# Mutating a minibinder against a nitrite reductase subunit

An isoleucine on a strand of the target meets all three helices of the starting binder. The target is the small subunit of a bacterial nitrite reductase (NAD(P)H), and the binder is a 72-residue minibinder. All structures and effects here come from computation, not from experiment.

Target sequence: MSALPVSPASTGWRAVCTRADLVAGSGVVALVDGQQIALFYLPDSPGQAVYALANKDPQSGANVIGRGIVGHLGGELVVASPMYKQHFRLRDGQCVEDATQVLRTWPARLQGDAVDILMD

Starting binder, the first running best: SYEANKRNAKSYIRDLVEISDGYPPEKRAGFFEDLIDAIEDFYNDSTSPDMKQFYQLKIEAAEKELAKVKAQ

In silico complex, binder last:
Amino acid sequence: MSALPVSPASTGWRAVCTRADLVAGSGVVALVDGQQIALFYLPDSPGQAVYALANKDPQSGANVIGRGIVGHLGGELVVASPMYKQHFRLRDGQCVEDATQVLRTWPARLQGDAVDILMD
Amino acid sequence: SYEANKRNAKSYIRDLVEISDGYPPEKRAGFFEDLIDAIEDFYNDSTSPDMKQFYQLKIEAAEKELAKVKAQ
Repeated sequence: MSALPVSPASTGWRAVCTRADLVAGSGVVALVDGQQIALFYLPDSPGQAVYALANKDPQSGANVIGRGIVGHLGGELVVASPMYKQHFRLRDGQCVEDATQVLRTWPARLQGDAVDILMD
Repeated sequence: SYEANKRNAKSYIRDLVEISDGYPPEKRAGFFEDLIDAIEDFYNDSTSPDMKQFYQLKIEAAEKELAKVKAQ
């Protein structure tokens, strides 16, 4: 019987910080495998409590998404980039104003004290 | 609370000023103008007085920074 392969990328979930690192209603940035990932913590949201999006603004190339303000537009939960008055949906990264712009997103979860992101 | 919202806005704008310092001076006014416009959308969509205050204090802080940039 062969040993089961160890496939860290296929198991997917990576603890990237702790619950204590998060700031309610705001973004923080984690560095994961050389990528800056903005984590937004919304504990009072009836839906998902934590969201993970790329920190790099796709139009400007600036790493500023984690500094964005979270709010609602038209019933959608969005982050306002500090650049170009653009809003990106937290659930899928789609820019509200420009259909050609999208932020990469990752599934994110709270697992006990850990904040996990599902990495490829 | 009002005091908590004030402290939050002060911290927020300090971070944004630091980011803006990485841009050419001629682009800094546009940076704050765009920021204000984006936050105003949230202000206008909000129905909560506390959330309106939260956004308004950030708008006011950004407007002060915009004025400084334009005076340079």

## A38I

Would the A38I candidate bind the target better or worse than the running best?

Result: Far better, by prediction. In the binder's second helix, alanine's backbone hydrogen bond to target H87 gives way to isoleucine packing against target K85. The larger, branched side chain probably buries more surface, including lysine's hydrocarbon stem. A38I is carried forward.

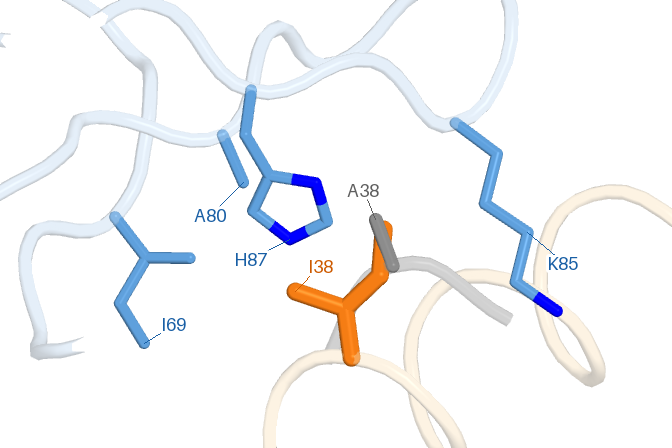
A38I beside target I69, A80, K85 and H87, with the old side chain gray, the new one orange and target residues blue. In every panel, a dashed line is a polar contact in that particular model; a bond that most other predictions lack is treated as absent in the text.

## F31A, I38W and F54E

Would these mutations tighten or loosen the grip on the target?

Result: Loosen it greatly, as modelled. Binder I38 rests on target K85 beforehand, while binder F31 and F54 graze target P82 and G25, respectively. Afterward there is no reliable pose. Tryptophan may be too bulky, but no mutation can be singled out.

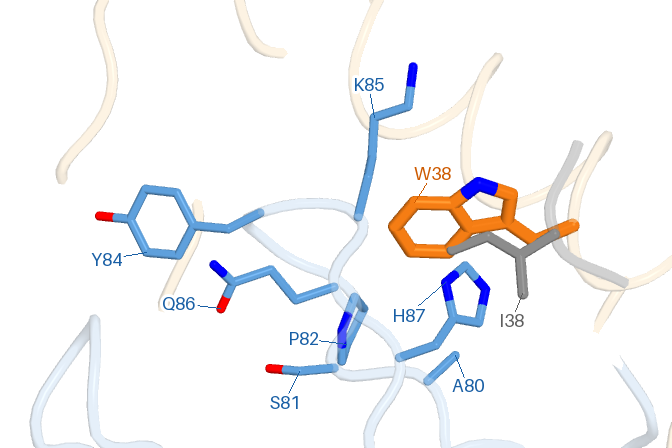
I38W near target A80, P82, K85 and H87.

## F54L

Which better describes the F54L candidate: a stronger binder than the running best, or a weaker one?

Result: Neither; it is predicted to bind equivalently. In the binder's third helix, phenylalanine brushes target G25, and leucine brushes target A24 and G25. Such light contact apparently needs no aromatic ring. The running best keeps F54.

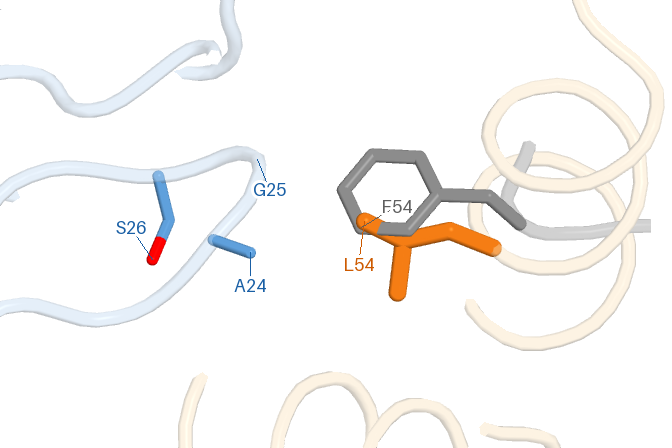
F54L beside target A24, G25 and S26.

## L16R, F42I and F54I

How does this candidate stack up against the running best on binding?

Result: Far behind it in predicted binding. In the running best, binder F42 nestles among target I69 to H72, V78, A80 and H87, while binder L16 meets target P82. The candidate has no dependable pose. Losing the ring at 42 or putting charge beside proline could each contribute.

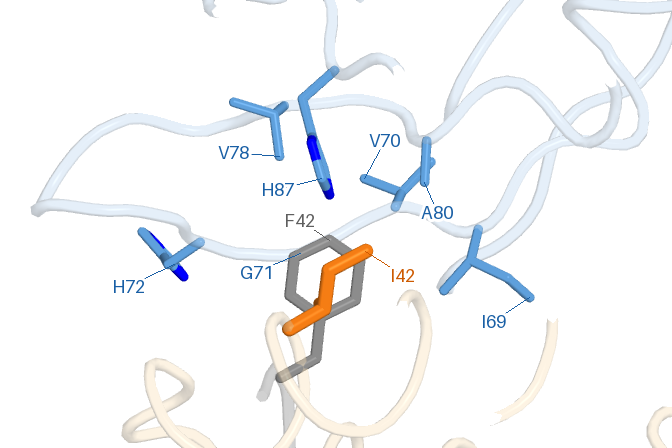
F42I among target I69, H72, V78, A80 and H87.

## Y55V

What's the binding outcome of Y55V?

Result: A large predicted reduction. From the third helix, binder Y55 lies against target I69 and hydrogen-bonds to the backbone of target V70. With valine, no convincing bound arrangement emerges, plausibly because it lacks both tyrosine's reach and its hydroxyl.

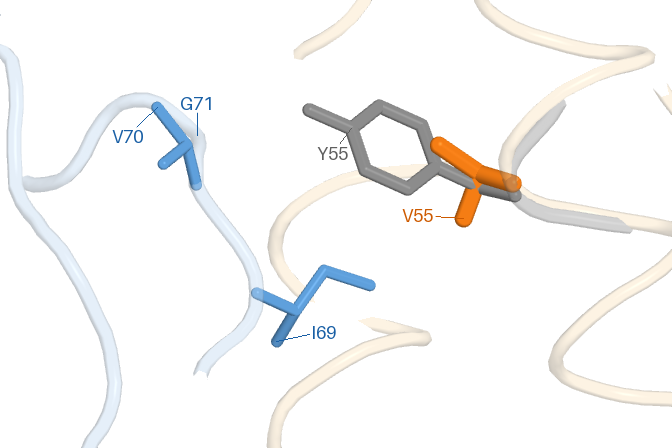
Y55V laid onto the earlier design's pose, beside target I69, V70 and G71.

## L16Y, I19W and Y23L

Could these mutations cost the binder some of its grip on the target?

Result: Yes, the modelled grip loosens. Binder Y16 keeps contact with target P82 and adds a hydrogen bond to target R67's backbone, while binder W19 retains isoleucine's partners, target V64, R67 and P82. However, binder loop residue 23 loses target M83, and binder E18 loses its salt bridge to target R67. These losses may outweigh the new bond.

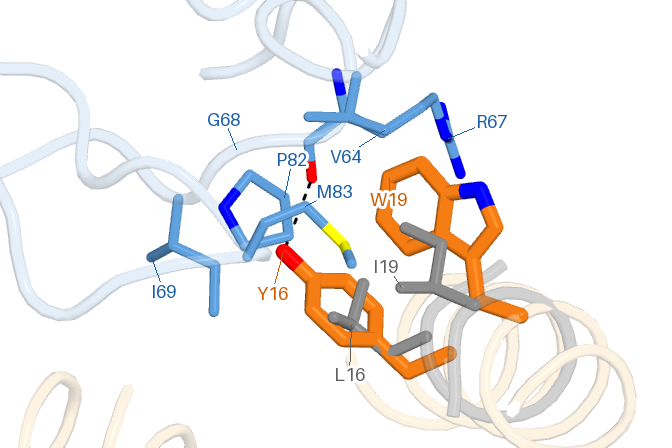
I19W and L16Y near target V64, R67, P82 and M83.

## L16F, F42Y and K58Y

Would this candidate bind the target better or worse than the running best?

Result: Far worse, as computed. Beforehand, binder L16 contacts target P82, binder K58 contacts target I69, and binder F42 sits against the target's strands. Afterward the binder cannot be placed reliably. Burying a hydroxyl at 42 may be costly, though the other new rings could also be responsible.

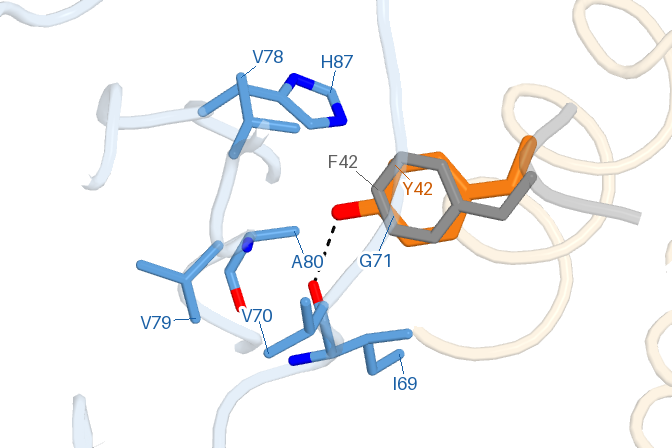
F42Y among target I69, V78, A80 and H87.

## Y12W, L16Q and D21N

Would these mutations tighten or loosen the grip on the target?

Result: Loosen it, by prediction. Binder W12 meets target I69 as tyrosine does, and binder residue 21 makes no lasting contact either way. Binder Q16 trades packing on target P82 for a hydrogen bond to target R67's backbone, and binder D37 loses its salt bridge to target K85. Either loss might explain the decline.

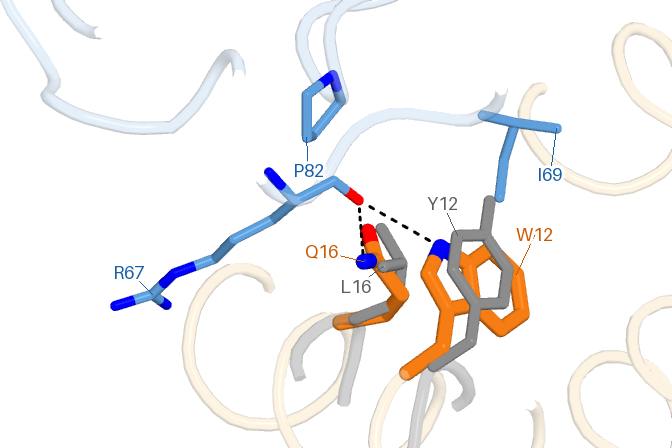
Y12W and L16Q beside target R67, I69 and P82.

## Y23F

Is the Y23F candidate a stronger binder than the running best, or a weaker one?

Result: Neither; expected binding is about equal. Either ring in this binder loop leans on target M83, suggesting that the hydroxyl adds little. The running best keeps Y23.

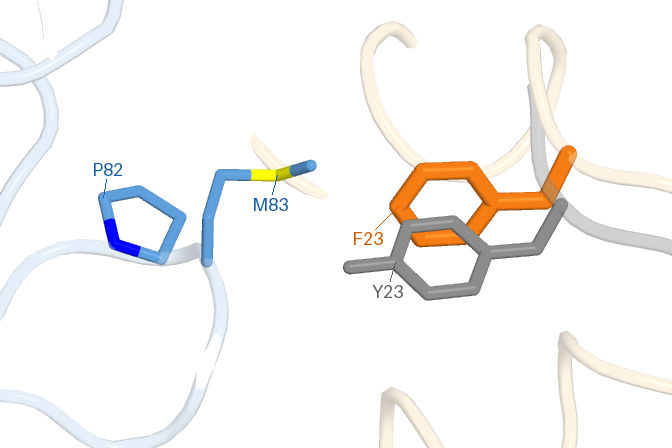
Y23F beside target P82 and M83.

## I19M, F42G and F54Y

How does this candidate stack up against the running best?

Result: Far behind it in computed binding. Binder I19 starts out against target V64, R67 and P82, and binder F54 skims target G25, but the candidate yields no trustworthy pose. Glycine removes binder F42's broadly packed ring and tends to destabilize helices, making it a likely, though not isolated, cause.

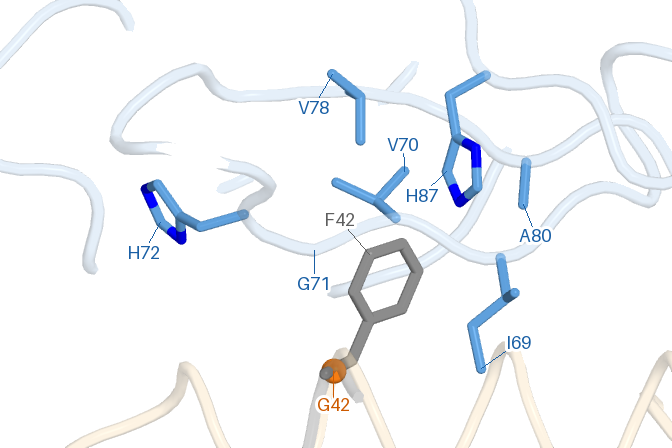
F42G laid onto the earlier design's pose, among target I69, H72, V78 and H87.

## D45E

What's the binding outcome of D45E?

Result: A predicted improvement. In the binder's second helix, aspartate hardly reaches target H72. Glutamate packs against target H72, L73 and G74 and hydrogen-bonds to the backbone of target G74 and G75. Its extra methylene seems to bring the carboxylate within reach of this loop. D45E is carried forward.

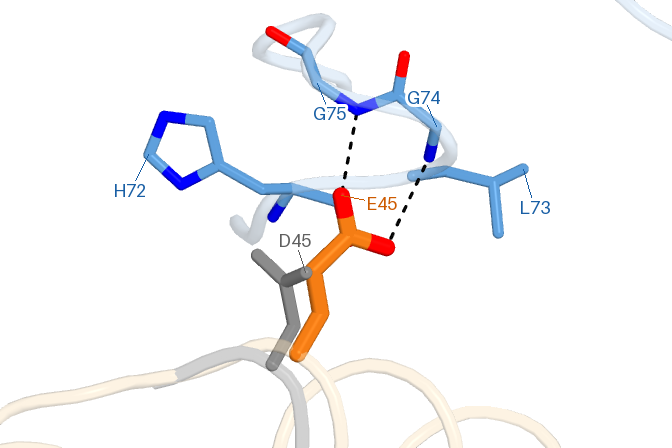
D45E beside target H72, L73, G74 and G75.

## Y12W, I39A and F54L

Could these mutations cost the binder some of its grip?

Result: No, the predicted grip tightens. In the first helix, binder W12 keeps tyrosine's contact with target I69, adds packing on target R67 and hydrogen-bonds to that residue's backbone. Binder residue 39 largely releases target I69, while binder L54 settles against target G25. The smaller A39 might make room for tryptophan, but the credit cannot be divided. All three are carried forward.

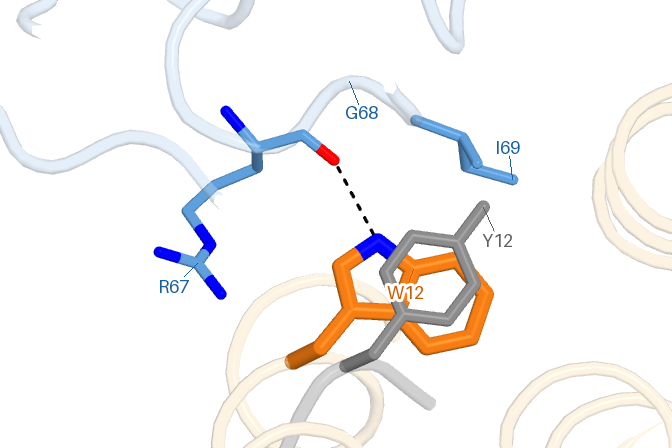
Y12W beside target R67, G68 and I69.

## W12V

Would the W12V candidate bind better or worse than the running best?

Result: Far worse, as modelled. Binder V12 only grazes target S26 and R67, giving up tryptophan's hydrogen bond and its packing on target R67 and I69. Valine appears too short to span this stretch, and its side chain cannot donate a hydrogen bond.

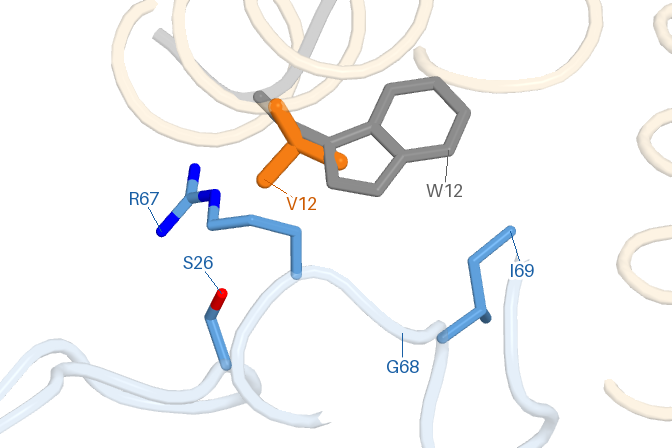
W12V near target S26, R67 and I69.

## F42W

Would F42W tighten or loosen the grip on the target?

Result: Loosen it, the prediction says. Binder W42 keeps phenylalanine's partners and adds a hydrogen bond to target H72's backbone, but binder E45 stops packing on target H72 and L73. The larger ring may disturb this neighbor one helical turn away.

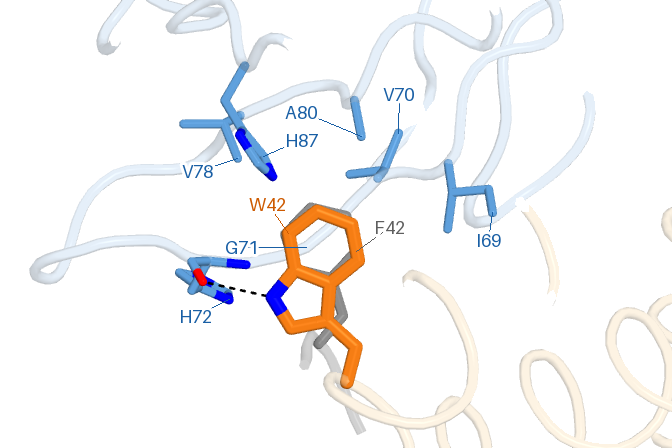
F42W among target I69, H72, V78, A80 and H87.

## L35F

Which better describes the L35F candidate: stronger than the running best, or weaker?

Result: Much weaker, by prediction. In the second helix, binder F35 keeps leucine's contact with target P82 and also reaches target I69. Meanwhile, binder L16 loses target P82 and binder I38 loses target I69, suggesting that the ring crowds out its neighbors.

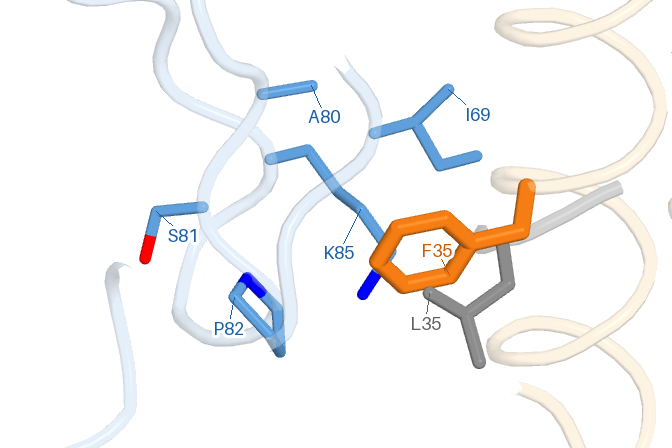
L35F near target I69, A80, P82 and K85.

## K58Q

How does the K58Q candidate stack up against the running best?

Result: Roughly level in expected binding. In the binder's third helix, lysine now only skims target G25 and S26, and glutamine just brushes target I69, so the position seems peripheral. The running best keeps K58.

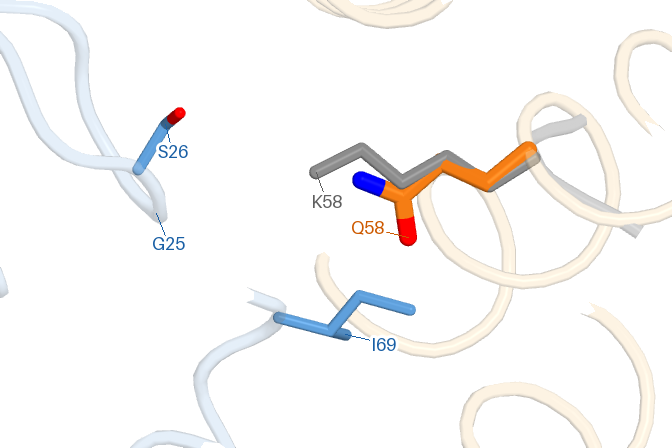
K58Q near target G25, S26 and I69.

## The overall best

The candidate combining Y12W, A38I, I39A, D45E and F54L ranks highest. Its interface is modelled with confidence, and its predicted binding is far better than the starting binder's.

Final sequence: SYEANKRNAKSWIRDLVEISDGYPPEKRAGFFEDLIDIAEDFYNESTSPDMKQLYQLKIEAAEKELAKVKAQ

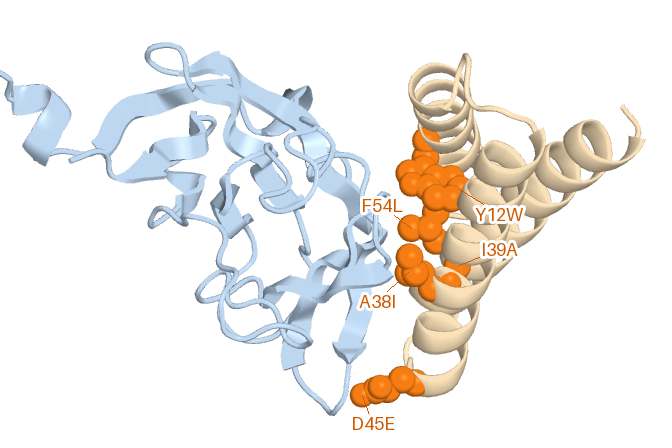
The final complex, with the target pale blue, the binder pale orange and side chains that differ from the start as orange spheres.

## What this target wants

The predictions favor aromatic binder residues around target I69: tryptophan at 12 reaching target R67, phenylalanine at 42 against the strands, and tyrosine at 55 bonding to target V70's backbone. They also favor isoleucine at binder position 38 against target K85, and glutamate at 45 reaching the backbone of target G74 and G75. Leucines at binder positions 16 and 35 cover target P82, although 16 is only varied alongside other mutations. Binder positions 23, 54 and 58 tolerate conservative replacements.

The predictions disfavor shrinking binder residues 12 or 55 to valine, enlarging binder L35 to phenylalanine, and every tested replacement of binder F42. An added hydrogen bond or a bigger ring is not expected to help when it costs the packing around it.